The target was Prp, a ribosomal processing cysteine protease from Bacillus.

Target sequence: MIKVSIYKDSDERITSFLVQGHAQFAEPGQDIVCAGVSAVSIGSINAVEELLGIELPVEQRGGGGYLRCTVPNLEDKAMDEKLQLLIRSMISSLESIEREYHSYIKITYHM

Starting nanobody sequence, numbered consecutively along the chain: QVQLVESGGGLVQPGRSLRLSCAASGYTIKYYLMAWYRQAPGKQRELVASIKYRGRTDYADSVKGRFTISRDNGKNTVYLQMNSLKPEDTAVYYCNVVRLNYWGQGTQVTVSS

Backbone model:
Amino acid sequence: MIKVSIYKDSDERITSFLVQGHAQFAEPGQDIVCAGVSAVSIGSINAVEELLGIELPVEQRGGGGYLRCTVPNLEDKAMDEKLQLLIRSMISSLESIEREYHSYIKITYHM
Amino acid sequence: QVQLVESGGGLVQPGRSLRLSCAASGYTIKYYLMAWYRQAPGKQRELVASIKYRGRTDYADSVKGRFTISRDNGKNTVYLQMNSLKPEDTAVYYCNVVRLNYWGQGTQVTVSS
Repeated sequence: MIKVSIYKDSDERITSFLVQGHAQFAEPGQDIVCAGVSAVSIGSINAVEELLGIELPVEQRGGGGYLRCTVPNLEDKAMDEKLQLLIRSMISSLESIEREYHSYIKITYHM
Repeated sequence: QVQLVESGGGLVQPGRSLRLSCAASGYTIKYYLMAWYRQAPGKQRELVASIKYRGRTDYADSVKGRFTISRDNGKNTVYLQMNSLKPEDTAVYYCNVVRLNYWGQGTQVTVSS
């Protein structure tokens, strides 16, 4: 099972997210979820860099199965809104995966 | 909006060194991809060096080993150390956020005898 933890502050801003657990499994549903979550999460981090010129702080541990990303609070509020929109777009995509593959992914939200 | 001010250019002899500074005001540039560009008369503006949040750098082939980009997030400033300068390095130098079009007036570097 893949676990996605979404962290928010009191203003409902996303402050970080954590993706844990990789399926090295033979079942096709698990392989598809692994590929989809990786594409959405890493692709969104890359899109922030490509579109906004911002490199998000990322921690990955060896062997895979752990990705932590910090979403900074930018002083340029127009840029901060764009950053938040891209991260919310990522979350929306992950929620779509969870709806179809709920046995293989769980998303939790933390204040 | 971020405001970027380049300084440190001048006239120098070949083989000498200069250090360019890019001071940012308005916003903290810590997480932004920062770069130095240059434009010689009649030529297109070209990327010279870039630096990421975690300090990874990239350089144009023509300056590798001679130029060093760095950043001091405490001073909200990006630097370009230019060693072993050649006449071909003569240009107006600009700093900017990669992928954005916040161009200032730049700083002139002239390398000649």

All structures and binding outcomes here came from computer predictions of the interface, and none was measured.

## Design 1: positions 33 and 100

Swapping the nanobody's L to Y at position 33 and L to I at position 100 was strongly disfavored by the calculation. L33, in CDR1, had rested against target E49, G53, I54 and E55, with a hydrogen bond between its backbone and that of G53. L100, in CDR3, had only grazed target L52 and M79. The variant could not be placed reliably, and neither swap could be blamed individually.

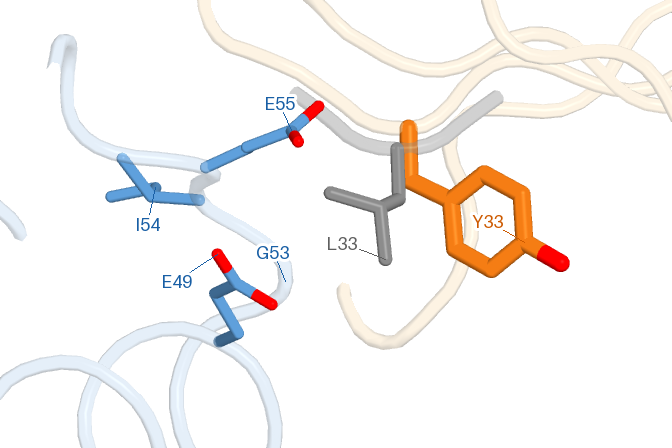
L to Y at position 33 near target E49, G53, I54 and E55, with the old side chain in gray, the new one in orange and target residues in blue. Dashes in these pictures mark polar contacts in a single prediction; the text counts only contacts that most of the models share.

## Design 2: position 52

K to R at position 52, in CDR2, made no real difference to the calculation. The arginine kept the lysine's salt bridge with target E49 and its contact with E55. Either long, positive side chain seemed to suit these acidic neighbors, and the starting design remained the parent sequence.

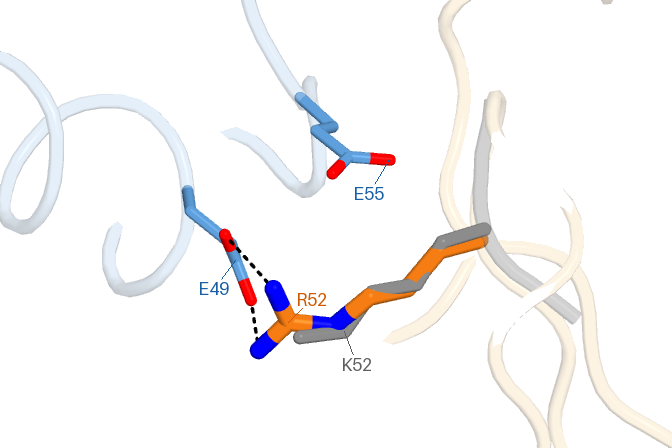
K to R at position 52, with target E49 and E55.

## Design 3: position 33

The calculation disfavored L to K at position 33. The backbone hydrogen bond to target G53 survived, but the leucine's packing against E49, G53, I54 and E55 was lost. Despite the nearby glutamates, the lysine formed no salt bridge, which suggested that nonpolar fit mattered more here than charge.

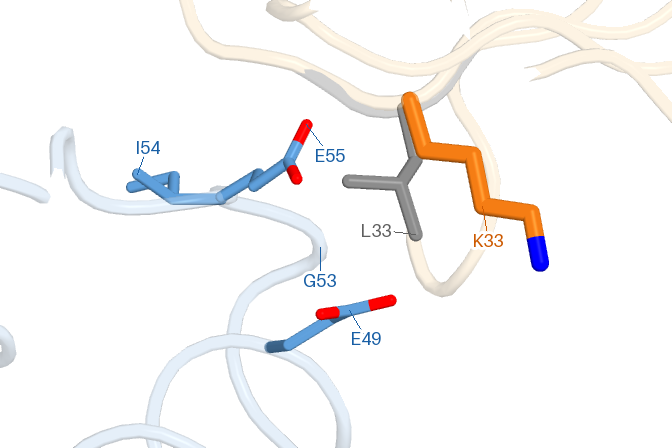
L to K at position 33, with target E49, G53, I54 and E55.

## Design 4: position 28

T to S at position 28, in CDR1, was favored and became part of the parent sequence. Threonine had hydrogen-bonded to target E75, in a loop, through both backbone and side chain. Serine, smaller by a methyl group, kept only the backbone bond. The contacts did not explain the gain, though they suggested the side-chain bond was dispensable.

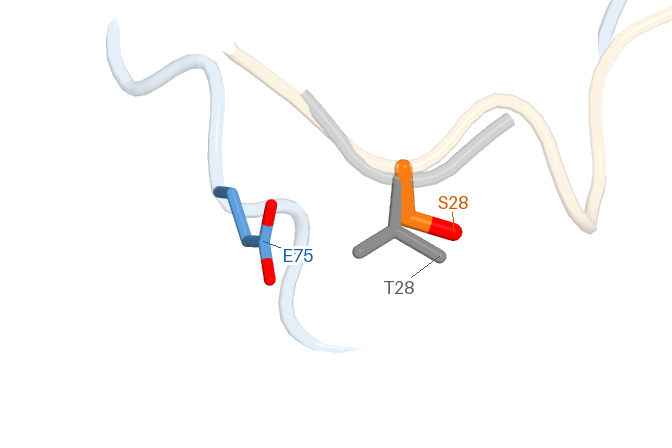
T to S at position 28, with target E75.

## Design 5: position 32

Swapping Y to G at position 32 was heavily disfavored. In the parent sequence, this CDR1 tyrosine lay against target I54 and M79, nonpolar residues from a loop and a helix. With glycine, no dependable binding arrangement emerged. Removing the ring probably uncovered that patch, and glycine's flexibility may also have loosened CDR1.

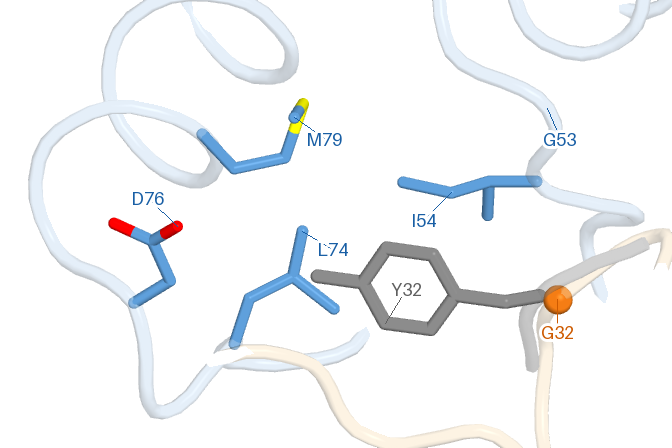
Y to G at position 32, with target residues including I54 and M79.

## Design 6: position 33

The calculation favored L to I at position 33, and the swap was carried forward. Isoleucine kept the backbone hydrogen bond to target G53 and the contacts with E49, G53 and E55, while giving up I54. No new contact accounted for the gain. Isoleucine branches closer to the backbone than leucine, which may have steadied the extended shape needed to pair with G53.

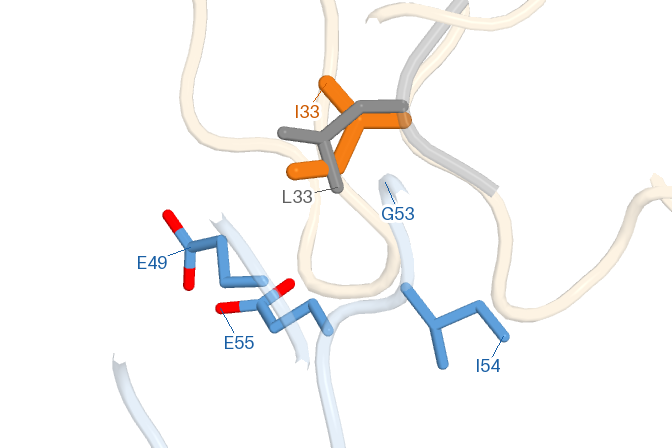
L to I at position 33, with target E49, G53, I54 and E55.

## Design 7: position 53

Y to K at position 53, in CDR2, was disfavored. Lysine retained the backbone hydrogen bond to target E55 but lost the ring's packing against E55 and P57. Elsewhere, nanobody Y32 lost contact with target M79, and nanobody R54 lost its backbone bond to E55. A slender side chain apparently covered this target loop less well than a flat ring.

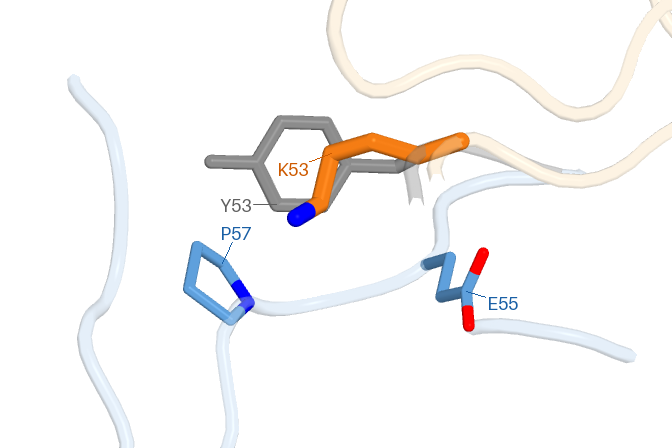
Y to K at position 53, with target E55 and P57.

## Design 8: position 31

The swap of Y to K at position 31, in CDR1, was strongly disfavored by the calculation. The tyrosine had nestled against target P57 and P72, while its backbone hydrogen-bonded to the backbone of E55. The lysine variant had no reliable placement. Aromatic rings stack well against prolines, and a flexible, charged chain was probably a poor substitute.

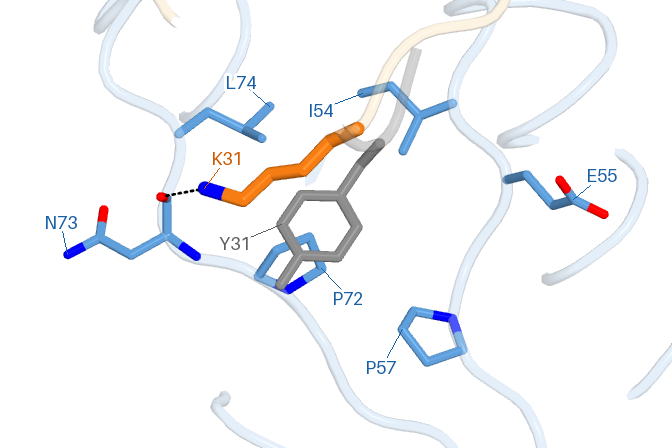
Y to K at position 31, with target residues including E55, P57 and P72.

## Design 9: position 53

With Y to R at position 53, the calculation was essentially unmoved, so tyrosine stayed. Arginine preserved the backbone bond to target E55 and the packing against E55 and P57, and added a hydrogen bond to the E55 backbone. Nanobody R99 gained contact with target L52, while nanobody Y32 lost M79 and R54 lost its bond to the target V58 backbone. Arginine's flat tip may have stood in for the ring as lysine could not.

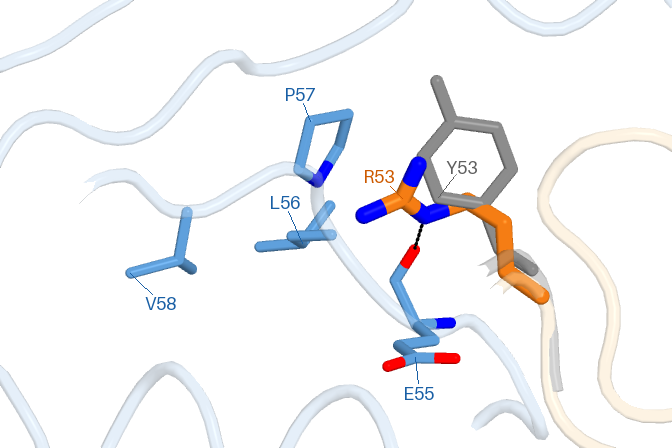
Y to R at position 53, with target E55, L56, P57 and V58.

## Design 10: positions 33 and 58

Together, I to N at position 33 and D to E at position 58 were sharply disfavored, and the model could not settle on a complex. Nanobody I33 had been in contact with target E49, G53 and E55, whereas D58, in CDR2, had no consistent partner. Putting a polar amide in place of the nonpolar isoleucine was the likelier cause, but the swaps were not tested separately.

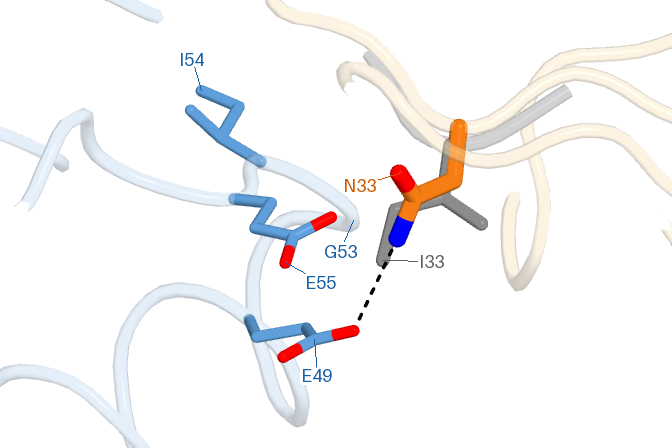
I to N at position 33, with target E49, G53, I54 and E55.

## Design 11: position 33

I to Y at position 33 was strongly disfavored. Yet tyrosine kept the contacts with target E49, G53 and E55 and the backbone bond to G53, and it added a hydrogen bond to E49. Nanobody R99 also gained contact with target L51 and L52. These contacts did not explain the drop. The ring may have been too bulky for the site, which would also fit design 1.

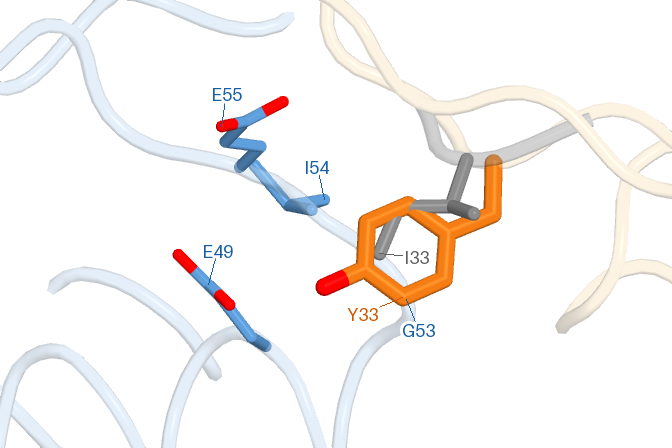
I to Y at position 33, with target E49, G53, I54 and E55.

## Design 12: position 54

The calculation disfavored R to I at the nanobody's position 54, in CDR2. Arginine had touched target V58 and hydrogen-bonded to its backbone. Isoleucine did neither, keeping only the bond from its own backbone to target E55, although nanobody R99 gained contact with target L51. A nonpolar side chain seemed to offer little beside the acidic E55.

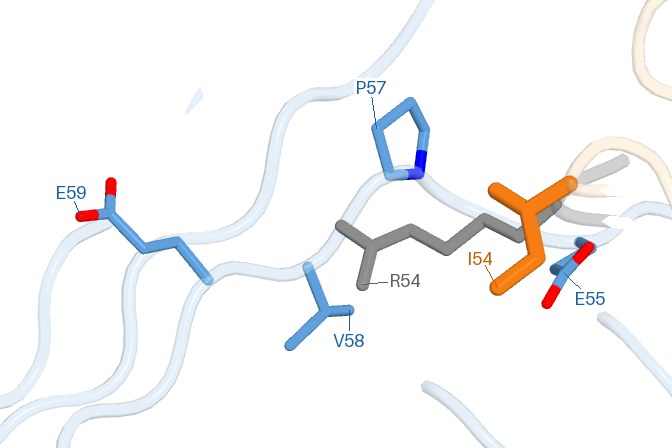
R to I at nanobody position 54, with target E55, P57, V58 and E59.

## Design 13: position 54

R to S at position 54 was favored by the calculation and joined the parent sequence. Serine also gave up target V58, but it kept the backbone bond to E55 and added a side-chain hydrogen bond to that glutamate. Since both serine and isoleucine lost V58, the short hydroxyl's bond to E55 plausibly explained why they fared differently.

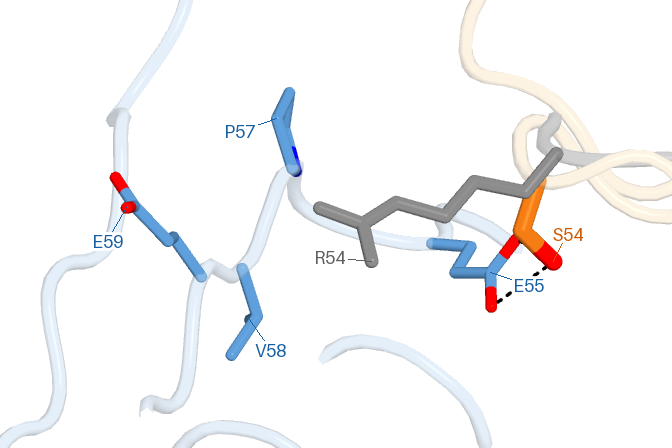
R to S at position 54, with target E55, P57, V58 and E59.

## Design 14: position 99

Swapping R to P at position 99, in CDR3, was heavily disfavored. The arginine had lain against E50 and L51 in a target helix, forming a salt bridge with E50 and a hydrogen bond to its backbone. The proline variant's position on the target was left uncertain. Proline lacks arginine's charge, reach and hydrogen-bond donors, and it may also have distorted CDR3.

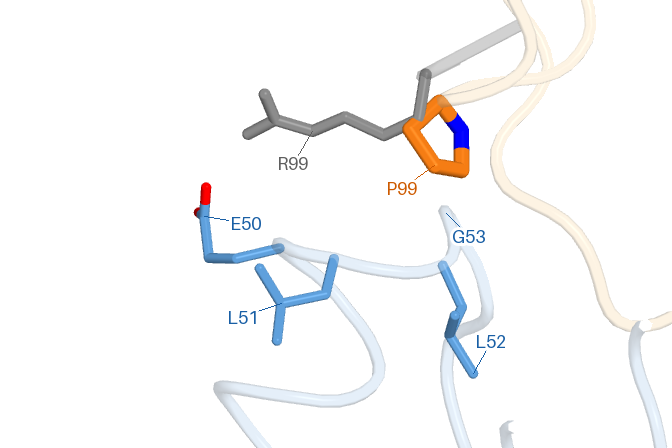
R to P at position 99, with the variant laid onto the earlier design's pose beside target E50, L51, L52 and G53.

## Design 15: position 98

V to A at position 98, in CDR3, was neither favored nor disfavored, and valine was kept. It had only brushed target L52 and G53, and alanine still brushed G53. Nanobody R99 lost its hydrogen bond to the target E50 backbone at no evident cost. Position 98 appeared to contribute little directly.

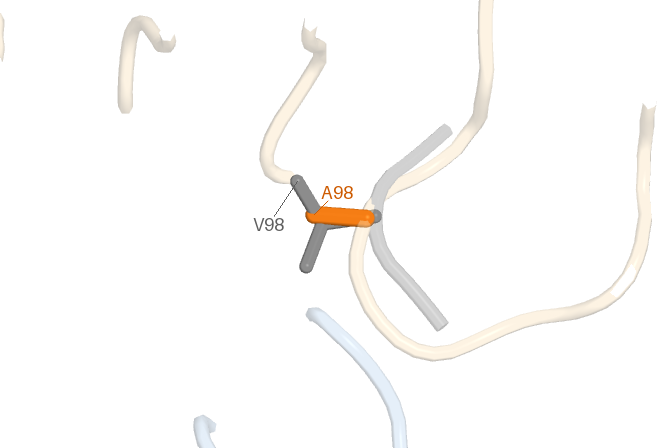
V to A at position 98, with no target residue close enough to be drawn.

## Design 16: positions 31 and 52

The calculation strongly disfavored combining Y to R at position 31 with K to Y at position 52. No trustworthy complex was predicted. The swaps removed both the ring that met target P57 and P72 and the positive charge that paired with target E49. Design 8 made position 31 a suspect, but either swap could have contributed.

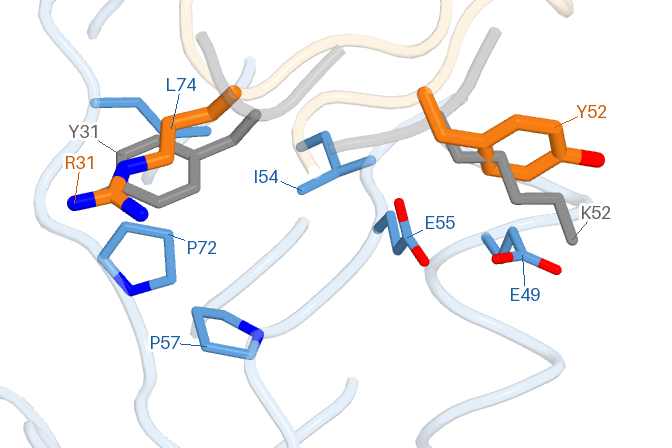
Y to R at position 31 and K to Y at position 52, with target residues including E49, E55, P57 and P72.

## Design 17: positions 31 and 53

Y to K at position 31, paired with Y to Q at position 53, was also sharply disfavored and could not be placed with any certainty. Both tyrosines had touched target P57, with Y31 also reaching P72 and Y53 lying against E55. Lysine at position 31 had been as damaging alone, so the glutamine's own effect remained unknown.

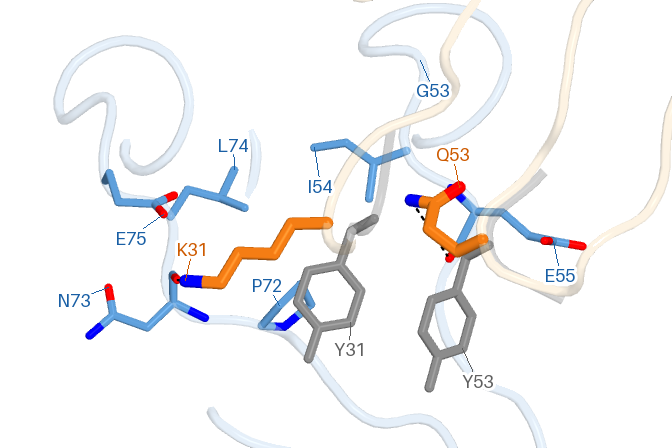
Y to K at position 31 and Y to Q at position 53, with target residues including I54, E55 and P72.

## Design 18: positions 100 and 101

L to A at position 100 with N to G at position 101 was favored, and both swaps entered the parent sequence. Neither CDR3 residue had been in steady contact with the target, and afterward A100 only grazed target M79 while G101 still had no steady partner. Nanobody Y102, however, gained a hydrogen bond to target D76, and R99 stopped packing against target E50. The smaller residues may have let CDR3 settle differently, though neither could be credited alone.

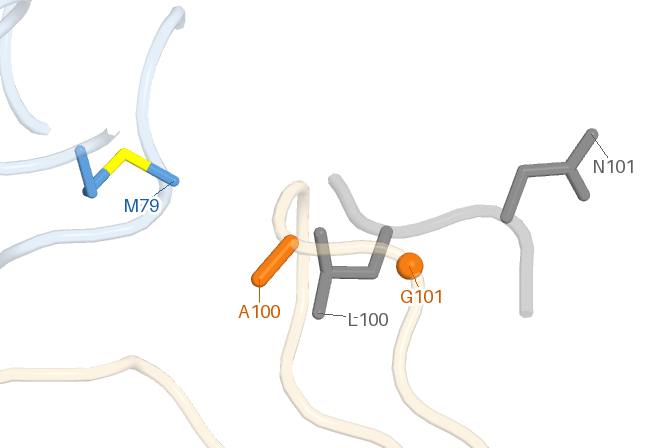
L to A at position 100 and N to G at position 101, with target M79.

## Design 19: position 27

For Y to N at position 27, in CDR1, the calculation showed little preference, and tyrosine was retained. The ring had touched target E75 and D76, whereas asparagine reached only E75. Unlike the tyrosines at positions 31 and 32, this one seemed replaceable, perhaps because it met acidic loop residues rather than a nonpolar patch.

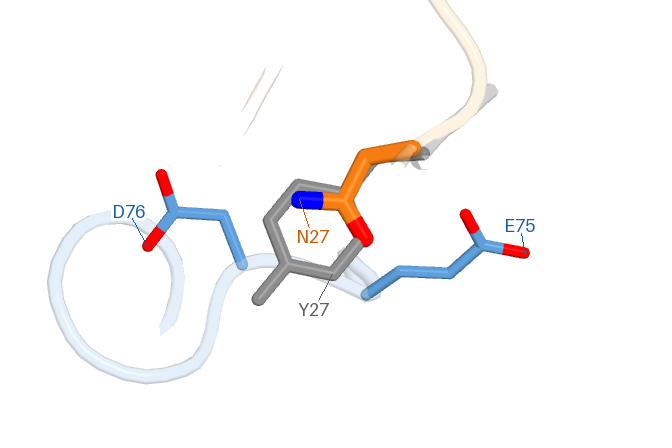
Y to N at position 27, with target E75 and D76.

## The resulting nanobody

Design 18 was the best overall, strongly favored over the start and with a confidently predicted interface. It carried T to S at position 28, L to I at position 33, R to S at position 54, L to A at position 100 and N to G at position 101.

Final sequence: QVQLVESGGGLVQPGRSLRLSCAASGYSIKYYIMAWYRQAPGKQRELVASIKYSGRTDYADSVKGRFTISRDNGKNTVYLQMNSLKPEDTAVYYCNVVRAGYWGQGTQVTVSS

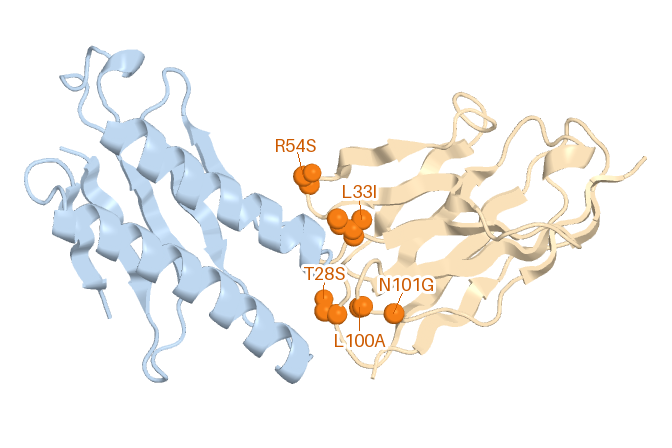
The whole final complex, with the target in pale blue, the nanobody in pale orange and the side chains that differ from the start as orange spheres.

## What the target wanted

The predictions favored a nanobody that paired its backbone with the target's G53 to E55 loop through positions 31 and 33 and covered the nonpolar surface nearby. Tyrosine suited position 31, against target P57 and P72, and position 32, against target I54 and M79. Position 33 did best with a compact, branched, nonpolar side chain, isoleucine above leucine.

Around the acidic residues, the preferred choices were K or R at position 52 for target E49, Y or R at position 53 to cover target E55 and P57, and serine at position 54 to hydrogen-bond with E55. Nanobody R56 also formed a salt bridge with E55 in the final model, but was never varied. Serine was preferred to threonine at position 28, beside target E75.

In CDR3, the favored design had R99 bonding to the backbone of target E50 and L51, without its earlier salt bridge. The small pair A100 and G101 followed, then Y102 reaching target D76. Positions 27 and 98 tolerated the smaller residues tried.

The swaps to avoid, by these predictions, were lysine at positions 31, 33 or 53, glycine at 32, tyrosine at 33, isoleucine at 54 and proline at 99. Although the site was rich in glutamates, adding positive charge never improved predicted binding, and extra contacts did not guarantee a better design.